How does a binder grip a surface that mixes exposed strand backbone, long positively charged side chains and small hydrophobic groups? That is the problem posed by this site on an ASPIC/UnbV domain-containing protein from an Acidobacteriota bacterium.

The target, possibly a single domain of that protein: MNGPAYLLRNDGGNADHWMEIKTVGRESNRDGIGARVEVRTGAERQIDEVRSGGSYLSQNDLRLHFGLGSHVMVDEVTLRWPSGRVDRLRKVPANRLIIVEEGKGLVRAQP

The starting binder, a nanobody: EVQLVESGGGLVQAGGSLGLSCSASGLTSSDYNLGWYRQAPGKQREFVARIAGENIESYADTVKGRFTISRDNAKNTVYLQMNSLKPEDTAVYYCSSDYRGENEYWGQGTLVTVSS

Folding the sequences together gives this model.
């Protein structure tokens, strides 16, 4: 009997691409809490906000995670900081953590 | 030793275009980013654009859609193509290299004047 076992088989592995974004504030708070981040891949856009773990502080992972599906590159990232500053990144390869500093754009990328 | 040398500055009418280049020599690590900053008279120097790692481009919002940064690794040169120029773009433009956002090296600057 292999029905449920088929449903658990991982065919193809990690075919979906991803990006994580860590924000570093300067005029805004140091972690960039409240920054709104938009990720564009082709005609598609995803928007998320840096939050301090909602109602429980034990989840202090402030990195944003975006699923990119089959896209191997993000066409544009727009960061709108709590200070009102806006930073823009273009042509960002998938499958990495990027570190973005307010007023400077992307300062480091880690696969 | 690291040397950054800008060229391409000049006088251009509003709405026009100008290309800047920066010859970089002596950088010993691929972890350095290259970018452009500008300083208008009486103002603080401000970030314009940066190109990092795998040619990831960053821009200040004030130049969105008008300026394009690019790099030729074979020539160790970074470029800033400036289109749709406005009088507010008048400034001395500086090439700079940074390590993780900490700028260590600067060129002498090239003046761009945009007349109305």
């Amino acid at each position: 009997m292999n029905g449920p076992a088929y449903l658990l088989r991982n065919d193809g592995g990690n075919a979906d691409h991803w990006m994580e974004i860590k924000t570093v504030g300067r005029e805004s708070n140091r972690d960039g809490i409240g920054a709104r981040v938009e990720v564009r891949t082709g005609a598609e856009r995803q928007i998320d906000e840096v939050r301090s773990g909602g109602s429980y502080l034990s989840q202090n992972d402030l990195r944003l995670h975006f699923g990119l599906g089959s896209h191997v590159m993000v066409d544009e990232v727009t960061l709108r900081w709590p200070s009102g500053r806006v930073d823009r990144l273009r042509k960002v390869p998938a499958n990495r953590l990027i570190i973005v500093e307010e007023g400077k754009g992307l300062v480091r990328a880690q696969p | 030793e690291v040397q950054l040398v800008e060229s391409g500055g000049g006088l251009v009418q509003a709405g026009g275009s100008l290309g800047l280049s920066c010859s970089a020599s002596g950088l010993t690590s691929s972890d350095y980013n290259l970018g452009w900053y500008r300083q208008a008279p009486g103002k603080q120097r401000e970030f314009v654009a940066r190109i990092a790692g795998e040619n990831i481009e960053s821009y200040a919002d004030t130049v969105k859609g008008r300026f394009t940064i690019s790099r030729d690794n074979a020539k160790n040169t970074v470029y800033l193509q400036m289109n749709s120029l406005k009088p507010e773009d008048t400034a001395v433009y500086y090439c700079s290299s940074d390590y993780r956002g900490e700028n260590e090296y600067w060129g002498q600057g090239t003046l761009v004047t945009v007349s109305s």

Numbering runs sequentially along each chain, without an antibody scheme. All structures and outcomes here are a model's predictions, not laboratory measurements. Each candidate makes one swap in the incumbent, the best binder so far, and is compared with it.

Problem: Ser30, in the binder's CDR1 loop, has no lasting contact with the target. What does S30N do?

Solution: Predicted binding is essentially unchanged, and Ser30 stays. Asparagine finds no steady partner either.

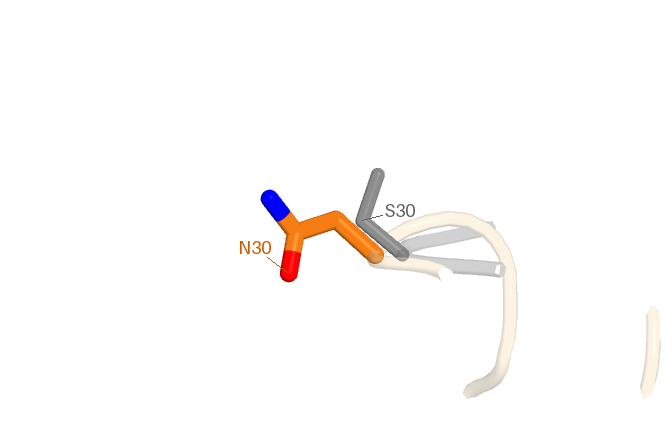
S30N, with the old side chain gray and the new one orange; target residues, blue in other close-ups, are too distant to draw. These views use one predicted model apiece and draw its polar contacts as dashes; the text goes by what most predictions agree on, which may be fewer bonds.

Problem: Asn55 in CDR2 only grazes target Lys91. How does N55G fare?

Solution: The candidate outperforms in silico and becomes the incumbent. Gly55 still just brushes Lys91, but binder Glu57 gains a salt bridge with target Arg90. Glycine allows unusual backbone angles, which may help the loop settle.

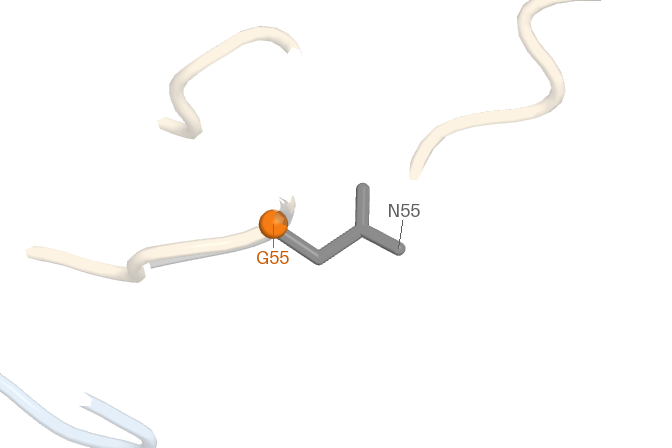
N55G, with no target residue near enough to draw.

Problem: Arg100 in CDR3 lies against target Arg108, although both are positive. What follows from R100V?

Solution: Predicted binding is much weaker, so Arg100 stays. The binder can no longer be placed reliably. Valine removes the like charge, but may be too short to preserve the contact.

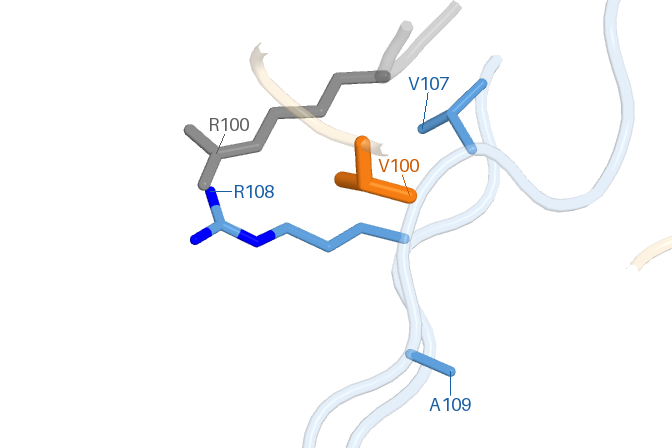
R100V beside target Val107, Arg108 and Ala109.

Problem: Binder Gly55 sits at the fringe of target Lys91. What happens with G55V?

Solution: The modelled interaction gets far weaker, and glycine is kept. No dependable arrangement emerges. Valine branches next to the backbone and probably restricts a loop shape that glycine permits.

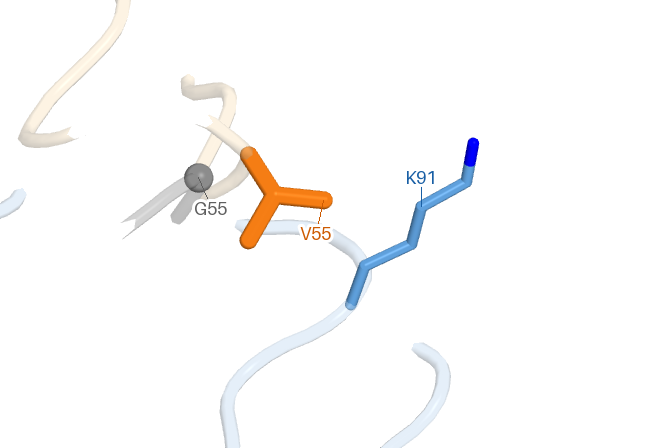
G55V beside target Lys91.

Problem: Binder Ile56 nestles against target Val92, Pro93 and Leu106. How does I56N compare?

Solution: It underperforms heavily in silico and is dropped. Its placement is uncertain, plausibly because a polar amide gives up water at this hydrophobic patch without gaining hydrogen bonds in return.

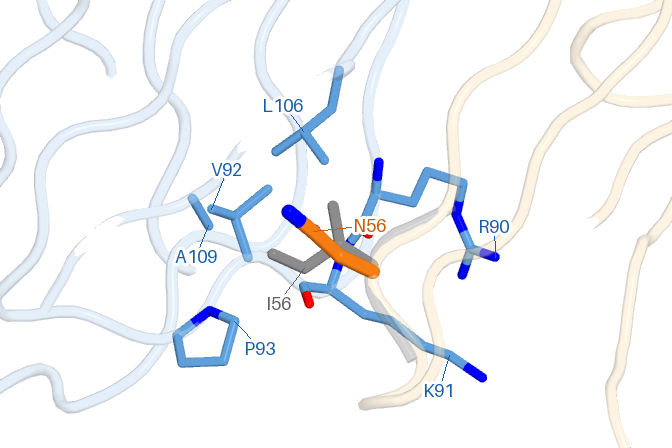
I56N laid onto the earlier design's pose, with target residues including Val92, Pro93 and Leu106.

Problem: Binder Arg100 rests alongside target Arg108. What does R100W bring?

Solution: Predicted binding is weaker, and the incumbent stands. Tryptophan still lies against Arg108. Its broad ring may supply contact that valine cannot, yet neither neutral replacement matches arginine, so neighboring like charges need not be a net liability.

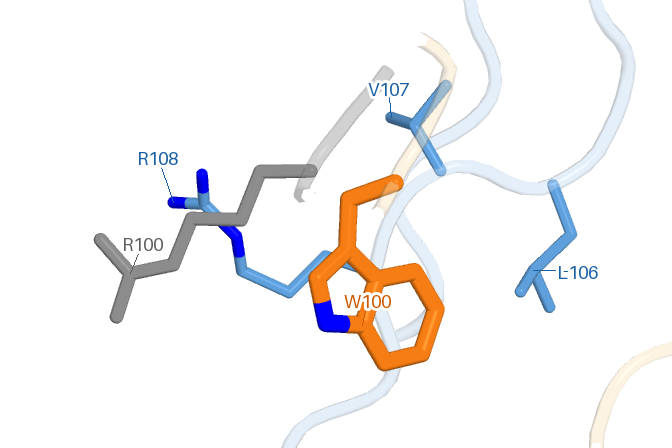
R100W beside target Leu106, Val107 and Arg108.

Problem: The backbone of Gly101 in CDR3 hydrogen-bonds to target Lys104. What is the effect of G101W?

Solution: The modelled interaction weakens, so Gly101 remains. Tryptophan leans on target Val107, but the hydrogen bond disappears. The added hydrophobic contact apparently does not repay that loss.

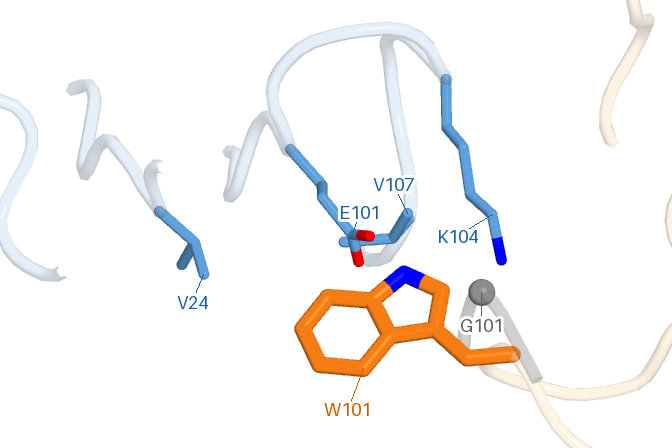
G101W among target Val24, Glu101, Lys104 and Val107.

Problem: Binder Asn103 makes only glancing contact with target Lys104. How does N103Q, one carbon longer, perform?

Solution: This candidate underperforms in silico and is set aside. Gln103 has no steady contact. Binder Asp61 gains a backbone hydrogen bond with target Val86, and binder Glu104 a salt bridge with target Lys104, while binder Glu57 loses its bridge to target Arg90. These mixed changes leave the cause unclear.

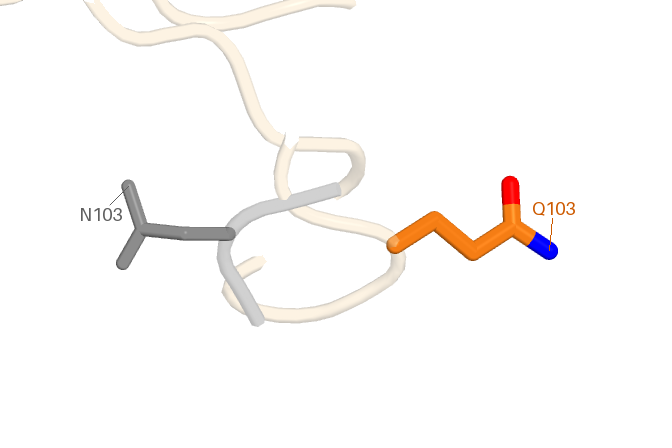
N103Q, with the old binder laid onto the new pose and no target residue close enough to draw.

Problem: Ala52 in CDR2 lightly brushes target Leu106. What comes of adding a hydroxyl through A52S?

Solution: Predicted binding is stronger, and A52S joins N55G in the incumbent. Serine touches Leu106 just as lightly, so the contacts do not explain the gain.

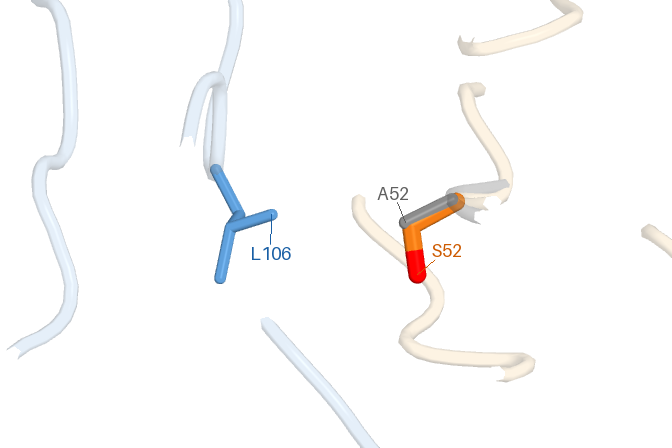
A52S beside target Leu106.

Problem: Binder Gly101 engages target Lys104 through its backbone. What does G101D change?

Solution: The modelled interaction gets weaker, and the swap is discarded. Asp101 contacts target Val107 and Lys104, and both it and binder Glu104 form salt bridges with that lysine. However, the backbone hydrogen bond is gone, and the new acid sits near target Glu101. Together with G101W, this suggests that a side chain here disturbs the backbone's approach.

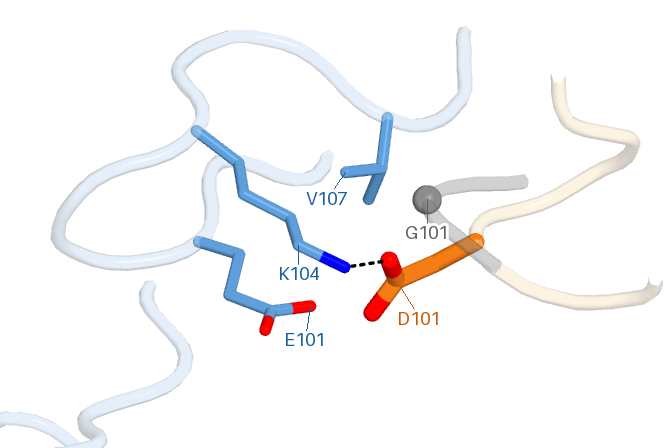
G101D among target Glu101, Lys104 and Val107.

Problem: Binder Glu57 pairs its backbone with that of target Arg90, forms salt bridges with Arg90 and Lys91, and rests against the lysine. How does E57D fare?

Solution: Predicted binding is far weaker, so Glu57 stays. No trustworthy complex results. Aspartate keeps the charge but is a carbon shorter, perhaps too short to reach its partners while the backbones stay paired.

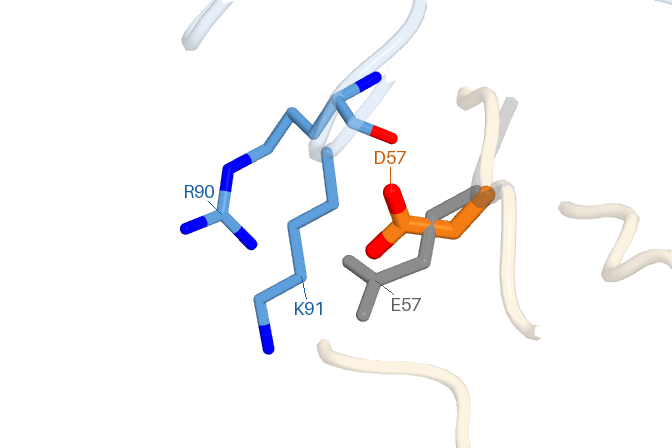
E57D laid onto the earlier design's pose, beside target Arg90 and Lys91.

Problem: Binder Ser52 has only marginal contact with target Leu106. What happens with S52G?

Solution: The candidate underperforms by a wide margin in silico, and serine is retained. Glycine makes no steady target contact. So small a lost contact hardly explains the drop; a side chain here may support the shape of CDR2.

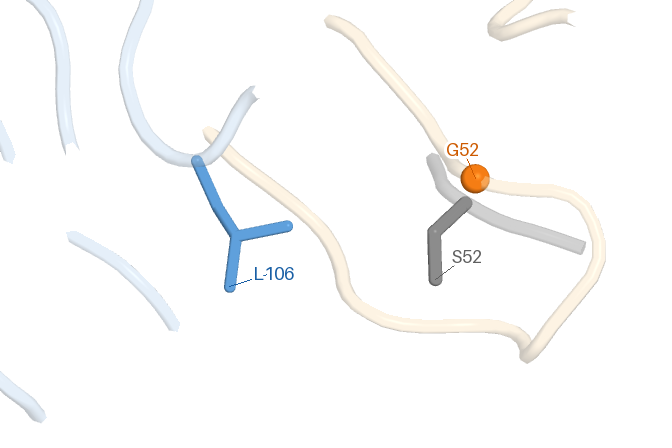
S52G beside target Leu106.

Problem: Binder Ser30 still lacks a steady target partner. What does S30N do now that the incumbent carries N55G and A52S?

Solution: The two designs again perform about equally in silico, and the incumbent stays. Asn30 likewise makes no lasting contact.

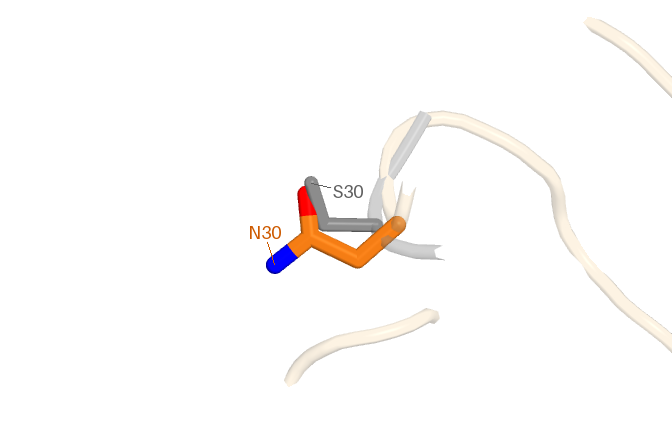
S30N, with no target residue within drawing range.

Problem: Arg50 in CDR2 lies against target Lys104 and hydrogen-bonds to its backbone. How does R50K compare?

Solution: The modelled interaction gets stronger, and R50K enters the incumbent. Lys50 hydrogen-bonds to the backbones of target Lys104 and Leu106 and fits against Gly105 and Leu106. Its compact ammonium group probably sits among these carbonyls more easily than arginine's wide, flat tip.

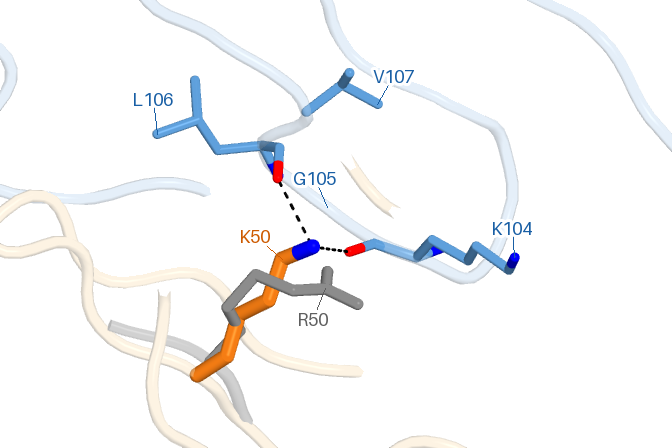
R50K beside target Lys104, Gly105, Leu106 and Val107.

Problem: Binder Tyr59 shares a backbone hydrogen bond with target Arg88 and leans on Arg90. What does Y59L do?

Solution: Predicted binding holds roughly level, and Tyr59 is kept. Leucine preserves both interactions, suggesting that the aromatic ring is dispensable.

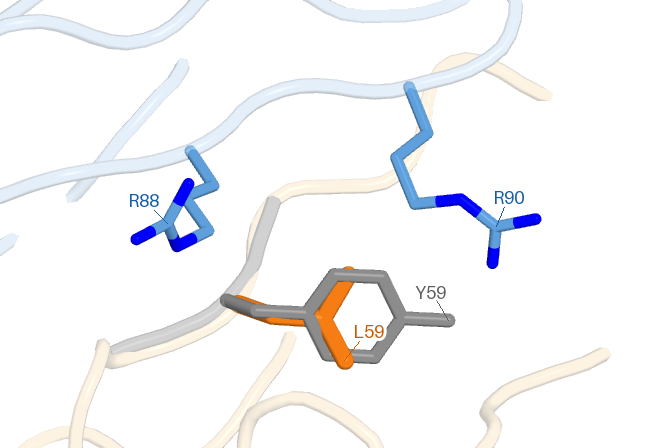
Y59L beside target Arg88 and Arg90.

Problem: Binder Ile56 covers target Val92, Pro93 and Leu106. What follows from I56F?

Solution: The modelled interaction becomes much weaker, so isoleucine remains. The binder finds no convincing position. With asparagine also disfavored, the patch seems to require a particular shape as well as hydrophobicity, and the rigid ring may be too bulky.

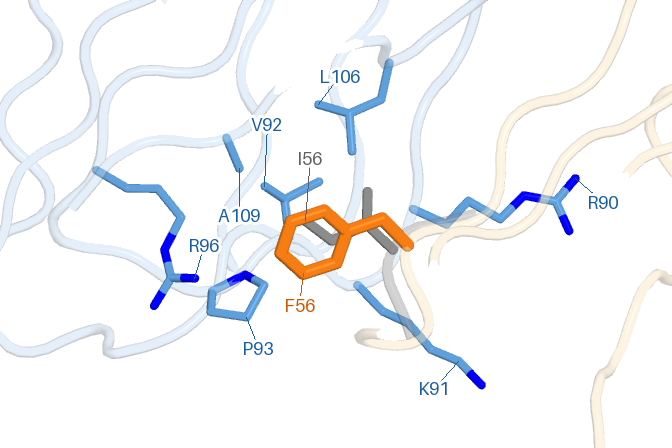
I56F among target residues including Val92, Pro93 and Leu106.

Problem: In the present incumbent, Glu57 pairs backbones with target Arg90, contacts both Arg90 and Lys91, and forms a salt bridge with the lysine. How does E57W perform?

Solution: It underperforms severely in silico and is rejected. No reliable placement is found. Tryptophan removes the charge and adds bulk; taken with E57D, this implies that both charge and reach matter.

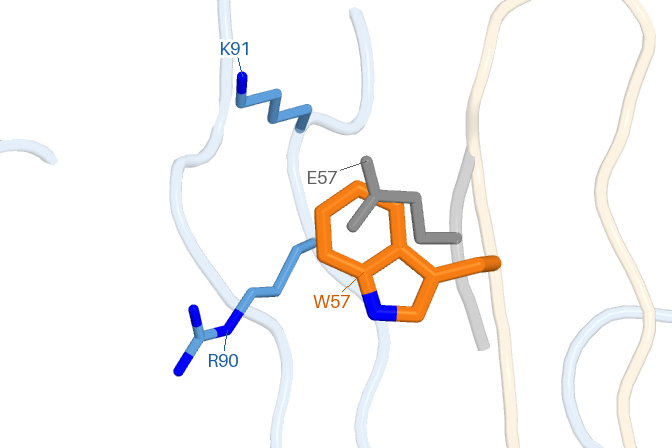
E57W beside target Arg90 and Lys91.

Problem: Binder Ser58 sits against target Gly105 and hydrogen-bonds to the backbone of Leu106. What is the effect of S58T?

Solution: Predicted binding is much weaker, and Ser58 stays. Threonine keeps both interactions, but binder Phe47 loses contact with target Gly103 and Lys104. The extra methyl group may wedge the neighboring surfaces apart.

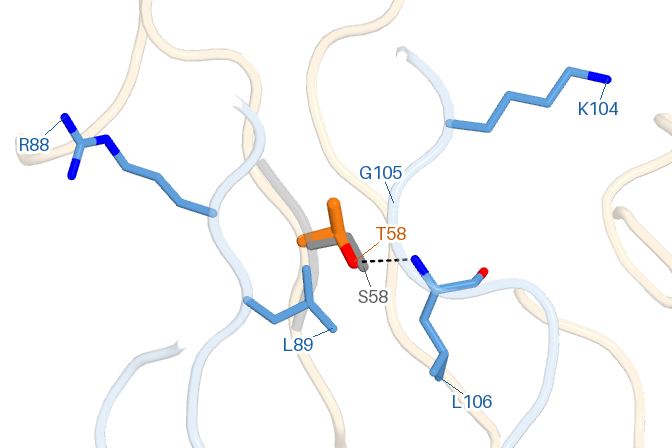
S58T among target Arg88, Leu89, Lys104, Gly105 and Leu106.

The best design overall carries R50K, A52S and N55G. Its interface is modelled with confidence, and its predicted binding is far stronger than that of the starting nanobody.

Its sequence: EVQLVESGGGLVQAGGSLGLSCSASGLTSSDYNLGWYRQAPGKQREFVAKISGEGIESYADTVKGRFTISRDNAKNTVYLQMNSLKPEDTAVYYCSSDYRGENEYWGQGTLVTVSS

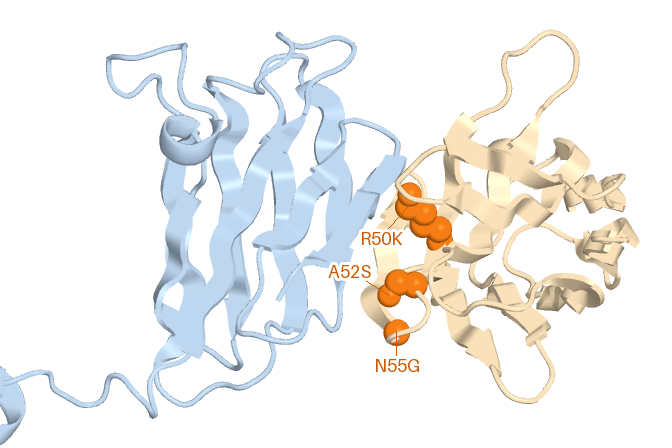
The final complex, with the target pale blue, the binder pale orange and the side chains that differ from the start as orange spheres.

The predictions favor a binder that meets this target mainly through CDR2. The backbones of binder positions 57 and 59 pair with target Arg90 and Arg88. Position 57 does best with glutamate's length and charge, whereas 59 accepts tyrosine or leucine. Isoleucine at 56 suits the hydrophobic patch, and lysine at 50 and serine at 58 suit the exposed target backbone around Leu106. Serine at 52 and glycine at 55 are preferred despite minimal contact, possibly for loop shape. In CDR3, arginine at 100 and glycine at 101 outperform the alternatives tried.

Binder Phe47 adds packing, and Glu54 and Asp61 form salt bridges with target Arg96 and Arg88, respectively, though no swap tests them. The predictions disfavor valine at 55 or 100, glycine at 52, a polar or oversized residue at 56, a shortened acid or bulky ring at 57, even an extra methyl at 58, and side-chain contacts at 101 that come at the cost of its backbone hydrogen bond.